Editing a nanobody against a DUF5606 protein

The target is a DUF5606 domain-containing protein from Bacteroidota: MTLAEIATIAGKGGLFKVVAPTKSGVILESLDESKTKLVATSNHRLSLLNEISIYTTTKEGTVALNDVLKKMHADFGNDLGVDGSADASELKSFMKAILPEYDEDRVYVSDIKKLVKWYELILKNAPEILTAAAAE

The starting binder is a nanobody of 118 residues: ELQLVESGGGLVQAGGSLTVSCAASGFTLNDYRMHWSRQAPGKERELVATIDDDGDIEYADTVKGRFTISRDNAKNTLYLQMNSLKPEDTAMYYCARRDPFGYDDEYWGQGTQVTVSG

This is the structural model for those sequences.
């Protein structure tokens, strides 16, 4: 499984595994313990995680979310040292450690929280995505 | 035709309270990251409070403990409850919609003025 198979849906918390297409949409499964199925249609705002990038101050302007998630795993493994209850200063310090070139004016603390929450969901439910040798 | 229309601003005494509202049209407010920002005369616009599409809330340190962001899905309306107001809270208050990680998709209202007299 790769990030090309993981999606987010606007207004719904968490992450979803892309299971299969249908004539009217796409079958998704929640990336959590419940494994709830739903069909995403044109009424849903769906985004694939492999298409998400994080703003930087470099010439390229962005870094792929996939690369950031893999670096988080390489550097911290199962313990990031922050979670959803961490304050803004702690979250910004964490982000600076992972991606020192991140655009501090465009990347909000709420984005960093979402990055941390997504990492924890992937680590728990699909850890092979975070290990390049295992996720191939 | 996306629209964000702020209201409820006004003049208030220091130590007082005020709630400003942002009515959204053309989209479902609960599906997006929403935020309040403010701009005092001659100053840069600053982020005040955010509420993510999953309900996660953040506040700027300068307002933490005094301001509360909330939303009412039935009315498609975002709120900012401001308590213990100080003269330095005087600003034009804007609501905005933003996609996660994406600044190119920001949409802003026209603003509502809040003036705190000391």
């Amino acid at each position: 499984m790769t990030l090309a198979e993981i999606a987010t849906i606007a207004g719904k918390g968490g992450l979803f595994k892309v299971v299969a297409p249908t004539k009217s949409g796409v079958i998704l499964e929640s990336l959590d313990e419940s494994k709830t199925k739903l069909v995403a249609t044109s009424n849903h705002r769906l985004s694939l995680l492999n298409e998400i990038s994080i703003y930087t101050t470099t010439k390229e302007g962005t870094v792929a979310l996939n690369d950031v998630l893999k670096k988080m795993h390489a550097d911290f493994g199962n313990d990031l040292g922050v979670d959803g209850s961490a304050d803004a200063s702690e979250l910004k310090s964490f982000m600076k450690a992972i991606l020192p070139e991140y655009d501090e004016d465009r990347v909000y603390v709420s984005d960093i929280k979402k990055l941390v929450k997504w990492y924890e969901l992937i680590l728990k439910n699909a850890p092979e995505i975070l290990t390049a040798a295992a996720a191939e | 035709e996306l629209q964000l229309v702020e209201s409820g601003g006004g003049l208030v005494q220091a130590g007082g309270s005020l709630t400003v509202s942002c009515a959204a049209s053309g989209f479902t407010l609960n599906d997006y990251r929403m935020h309040w920002s403010r701009q005092a005369p001659g100053k840069e616009r600053e982020l005040v409070a955010t509420i993510d599409d999953d309900g996660d809330i953040e506040y700027a340190d300068t307002v933490k403990g005094r301001f509360t962001i909330s939303r009412d899905n039935a009315k498609n309306t975002l709120y900012l409850q401001m308590n213990s107001l100080k003269p330095e809270d005087t600003a034009m208050y804007y609501c905005a919609r933003r996609d996660p990680f994406g600044y190119d998709d920001e949409y802003w209202g026209q603003g509502t003025q809040v003036t705190v007299s000391g």

Residues are numbered sequentially along each chain, without an antibody scheme. The target site includes a helix bearing Asp111, Lys114 and Trp118, and loops bearing Gly11, Arg45 and Tyr108. The binder meets it mainly through three loops, CDR1, CDR2 and CDR3. All structures and binding effects here are computed, and only experiments could confirm them. Each mutant is built on and compared with the reference, the best design so far.

The first mutant has glutamine in place of Asp31 in CDR1 and valine in place of Phe101 in CDR3. Asp31 only grazes the target, while Phe101 lies against the target's Ile52, Ile54, Asp111, Leu115 and Trp118. The predicted effect is positive, and both edits enter the reference. Gln31 rests on target Ala10 and Arg45, with a backbone hydrogen bond to the latter, and Val101 keeps target Ile52 and Trp118. New backbone hydrogen bonds link binder Pro100 to target Lys114 and binder Asp104 to target Tyr55. The loops may sit better, but neither edit can be credited alone.

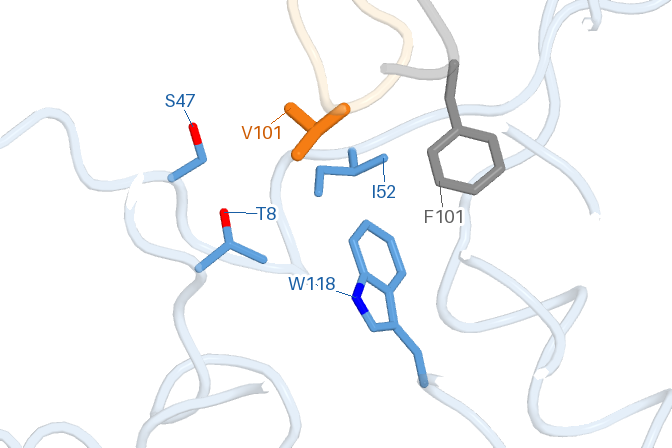
Valine (orange) in place of Phe101 (gray, overlaid on the new pose), with target Thr8, Ser47, Ile52 and Trp118 in blue. Here and below, any dashes link polar atoms that lie close in one sampled model; only those that persist from model to model count as bonds in the text.

Next come proline in place of Gly102 and glutamate in place of Asp105, both in CDR3. Gly102 brushes target Tyr55 and Asp111, and Asp105 has no steady partner. This mutant ranks lower. Neither new residue makes firm contact, and the hydrogen bonds from binder Arg33 and Pro100 to target Ser110 and Lys114 disappear. Proline's rigid ring may bend the loop awkwardly, though its effect is not isolated.

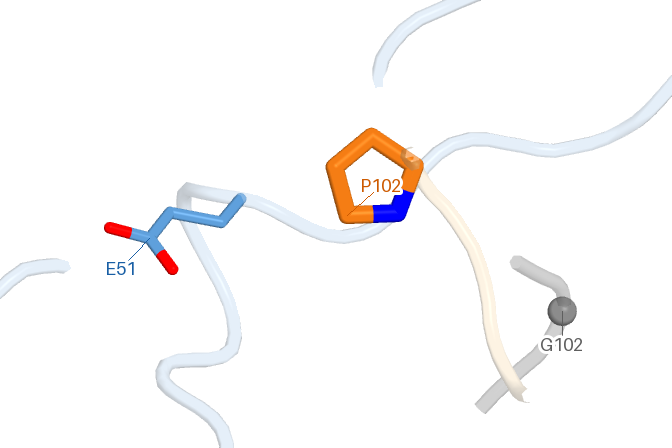
Proline in place of Gly102, with target Glu51.

Another CDR3 pair is tryptophan in place of Arg98 and asparagine in place of the lightly engaged Gly102. On the target, Arg98 forms a salt bridge with Asp111, hydrogen bonds to the Arg106 backbone and leans on Tyr108. The result is a predicted loss. Trp98 keeps only the Tyr108 contact, and Asn102 finds no lasting partner. Losing arginine's polar bonds is a plausible cause.

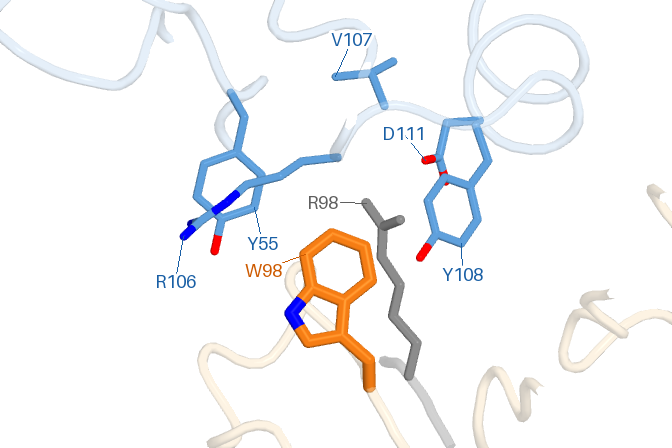
Tryptophan in place of Arg98, with target Arg106, Tyr108 and Asp111.

In CDR2, asparagine goes in place of Asp52, which forms a salt bridge with target Lys114. The edit is computed to be unfavorable. Asn52 merely skims target Ser110 and Lys114. Since the two side chains are nearly the same shape, the negative charge is probably what matters.

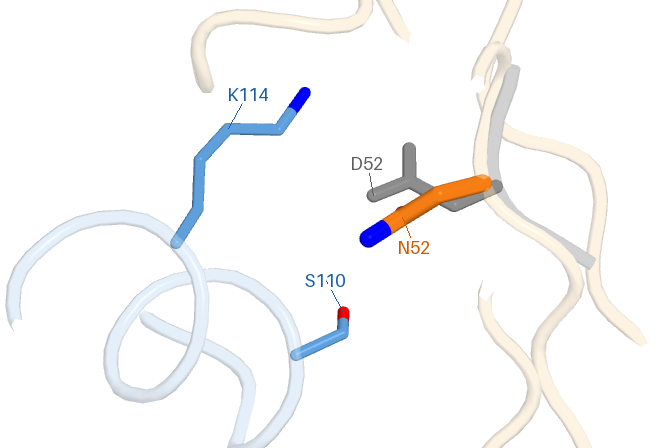
Asparagine in place of Asp52, with target Ser110 and Lys114.

The next mutant has tyrosine in place of Arg98, the partner of target Asp111, and isoleucine in place of Asp104, also in CDR3. Asp104 touches and hydrogen bonds to target Tyr55 and pairs with the charge of target Arg106. The predicted effect is negative. The new residues still lie against target Tyr108 and Tyr55, but both salt bridges are gone, suggesting that packing cannot stand in for them.

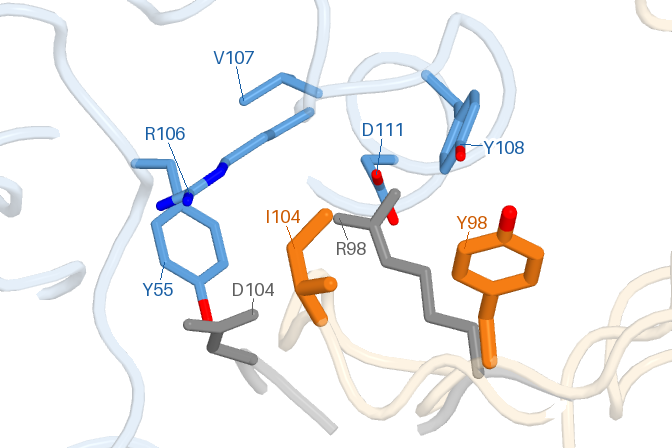
Tyrosine in place of Arg98 and isoleucine in place of Asp104, with target Tyr55, Arg106, Tyr108 and Asp111.

Lysine in place of Asp53 reverses a CDR2 charge. Asp53 sits against target Gly11, hydrogen bonds to its backbone and forms a salt bridge with target Lys114. The predicted loss is large. No reliable binding pose emerges, perhaps because the longer, positive side chain crowds the Gly11 loop and repels Lys114.

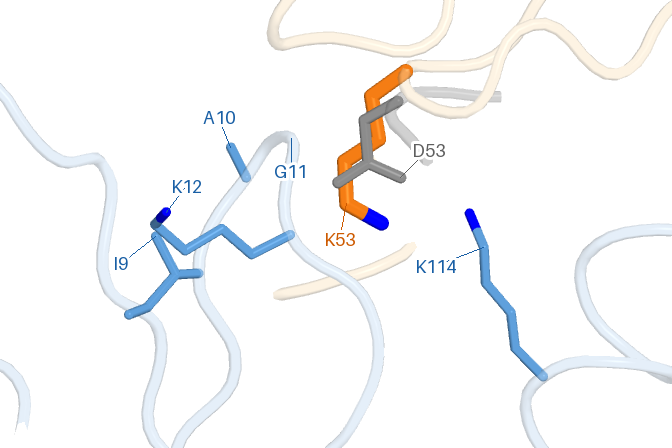
Lysine in place of Asp53, with target Gly11, Lys12 and Lys114.

Proline in place of Arg98 returns to the CDR3 residue that touches target Arg106, Tyr108 and Asp111. This is predicted to be strongly deleterious, and the binder cannot be placed with confidence. Proline lacks arginine's charge and reach and also constrains the backbone, which may explain why it fares worse than the mutants with aromatic rings here.

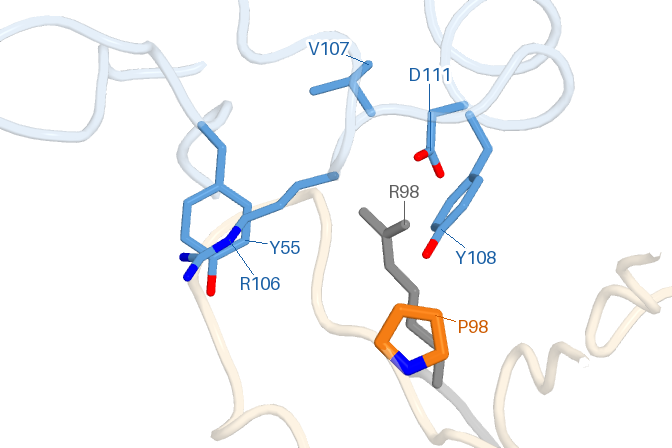
Proline in place of Arg98, with target Arg106, Tyr108 and Asp111.

Isoleucine in place of Asp104 now appears alone, at the contact with target Tyr55 and Arg106. The mutant ranks lower. Ile104 rests against both but makes neither the hydrogen bonds nor the salt bridge, so this spot seems to prefer a polar, acidic group.

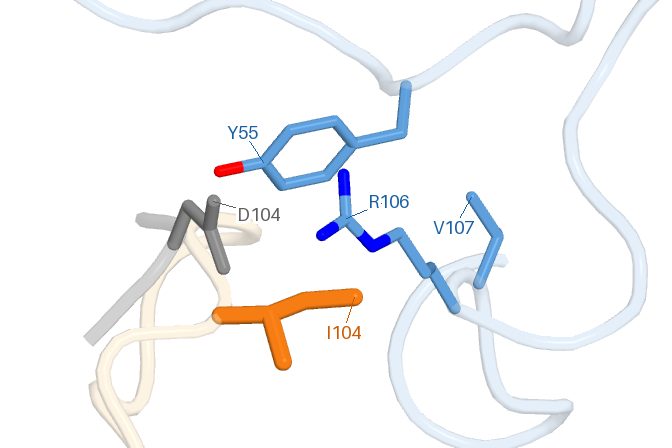
Isoleucine in place of Asp104, with target Tyr55 and Arg106.

Elsewhere in CDR3, aspartate goes in place of Pro100, whose backbone hydrogen bonds to target Lys114. A predicted loss follows. Asp100 only grazes target Ile52, the hydrogen bond vanishes, and binder Asp52 loses its salt bridge to Lys114. Proline may hold the loop in a shape that supports nearby contacts.

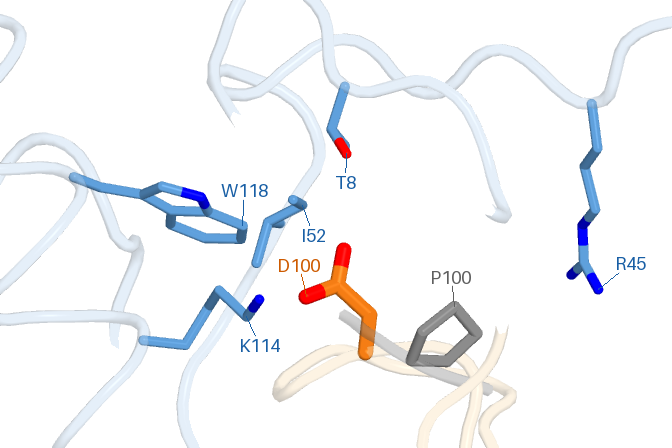
Aspartate in place of Pro100, with target Arg45, Ile52 and Lys114.

Glutamate in place of Asp54 lengthens a CDR2 side chain that, in the reference, scarcely reaches target Gly13. The predicted gain is large, and the edit joins Gln31 and Val101 in the reference. Glu54 lies against target Lys12. Binder Arg33 and Thr50 gain contact with target Tyr108, as does binder Asp53 with target Ala10, although a salt bridge and a hydrogen bond are lost elsewhere. With the charge unchanged, the extra reach probably lets the interface settle differently.

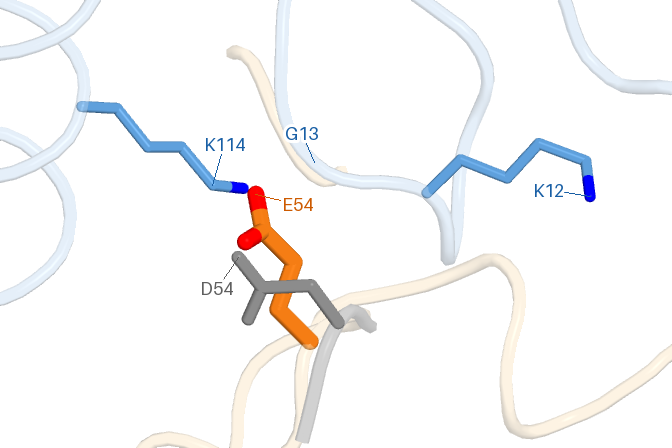
Glutamate in place of Asp54, with target Lys12, Gly13 and Lys114.

On this reference, CDR3 receives arginine in place of Tyr103 and glutamate in place of Asp105. Tyr103 rests on target Glu51, while Asp105 has no regular contact. The pair is computed to be unfavorable. Neither new residue holds on to the target, and binder Arg98 loses target Tyr108 and Asp111. An arginine might seem suited to Glu51, but no salt bridge forms, and the edits appear to unsettle the loop.

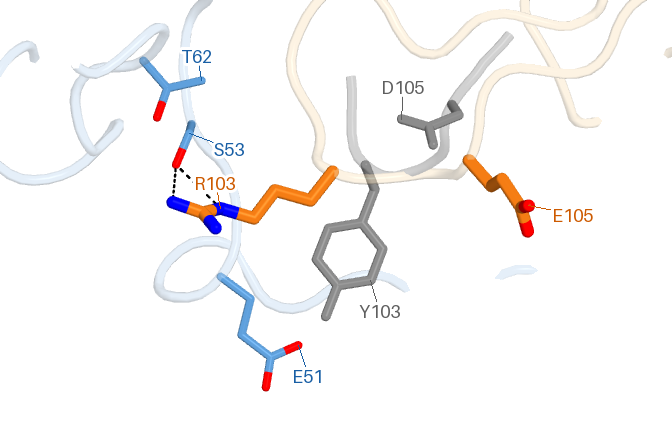
Arginine in place of Tyr103 and glutamate in place of Asp105, with target Glu51, Ser53 and Thr62.

Glycine in place of Val101 removes the side chain lying against target Ile52 and Trp118. This mutant ranks far lower. Gly101 makes only glancing contacts, and binder Asp99 and Pro100 lose their bonds to target Arg45 and Lys114. Valine likely both covers a hydrophobic patch and steadies its neighbors.

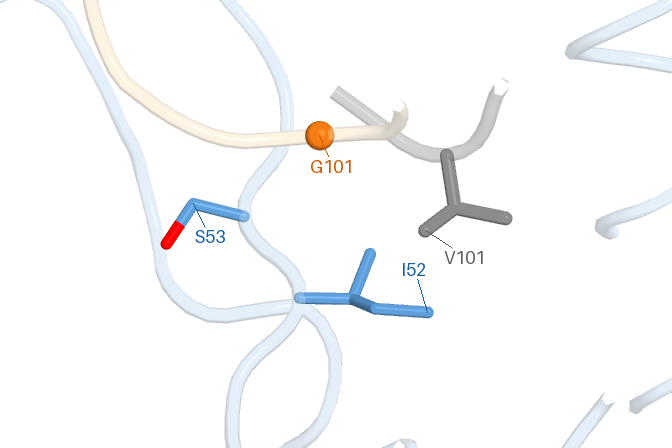
Glycine in place of Val101, with target Ile52 and Ser53.

Glycine in place of Val101 is then paired with alanine in place of Gly102, which brushes target Tyr55. The predicted effect is strongly negative. Ala102 touches Tyr55 just as faintly, the contact with target Trp118 is lost, and binder Arg98 loses its salt bridge. A methyl group next door apparently cannot replace valine.

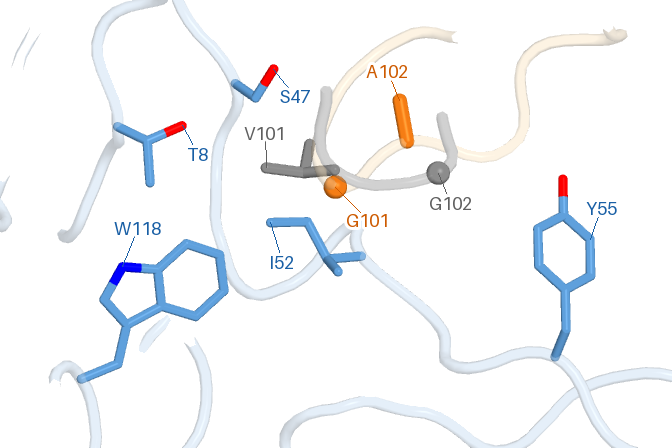
Glycine in place of Val101 and alanine in place of Gly102, with target Ile52, Tyr55 and Trp118.

Another mutant combines glycine in place of Val101 with arginine in place of Tyr103, changing the residues that cover target Ile52, Trp118 and Glu51. It is predicted to be deleterious. Both new residues make backbone hydrogen bonds to target Tyr55, which may soften the loss, but the original packing is gone, along with binder Arg98's bonds to target Arg106 and Asp111.

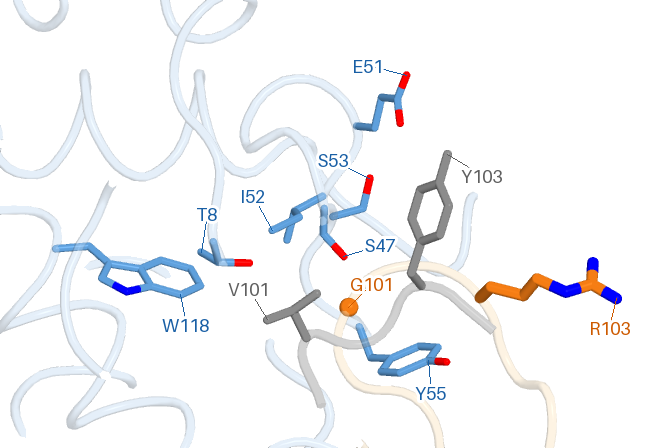
Glycine in place of Val101 and arginine in place of Tyr103, with target Glu51, Ile52, Tyr55 and Trp118.

Aspartate in place of Pro100 and glycine in place of Val101 together alter the stretch that meets target Lys114, Ile52 and Trp118. The combination is computed to be highly unfavorable. Salt bridges form from binder Asp100 to target Arg45 and from binder Glu54 to target Lys114, yet Gly101 only skims target Ser53. The added charge pairs seem unable to offset the missing hydrophobic contact.

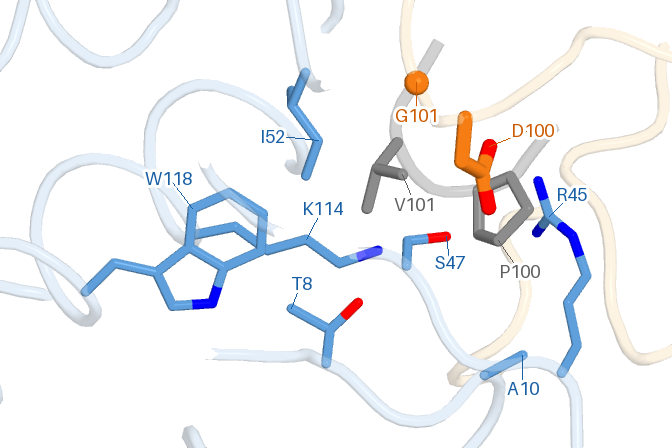
Aspartate in place of Pro100 and glycine in place of Val101, with target Arg45, Ile52, Lys114 and Trp118.

The best design overall carries glutamine in place of Asp31, glutamate in place of Asp54 and valine in place of Phe101: ELQLVESGGGLVQAGGSLTVSCAASGFTLNQYRMHWSRQAPGKERELVATIDDEGDIEYADTVKGRFTISRDNAKNTLYLQMNSLKPEDTAMYYCARRDPVGYDDEYWGQGTQVTVSG

It ranks far higher than the start, and its interface is predicted with moderate confidence.

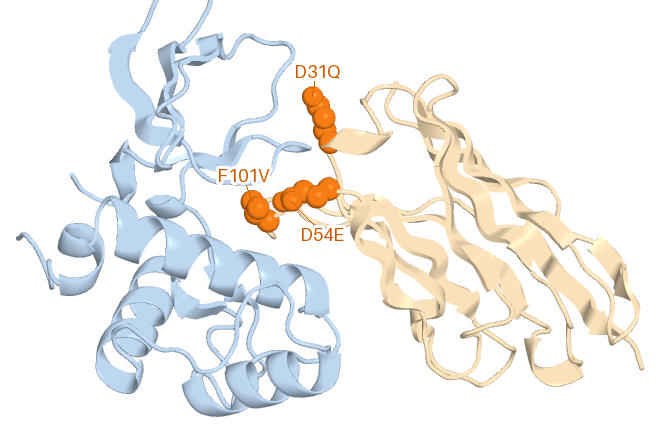
The final complex, with the target pale blue, the binder pale orange, and binder Gln31, Glu54 and Val101 as orange spheres.

Against this target, the predictions favor an acidic CDR2, with binder Asp52 and Asp53 facing target Lys114 and the longer Glu54 reaching target Lys12. In CDR3 they favor Arg98 against target Tyr108 and Asp111, proline at 100, a hydrophobic side chain such as valine at 101 over target Ile52 and Trp118, and aspartate at 104, which pairs with target Arg45 in the final design. Binder Gln31 and Tyr103 also make contacts, though neither position is edited alone. The predictions disfavor neutralizing or reversing the charges facing Lys114, trading salt bridges for packing alone, and stripping the side chain from binder position 101.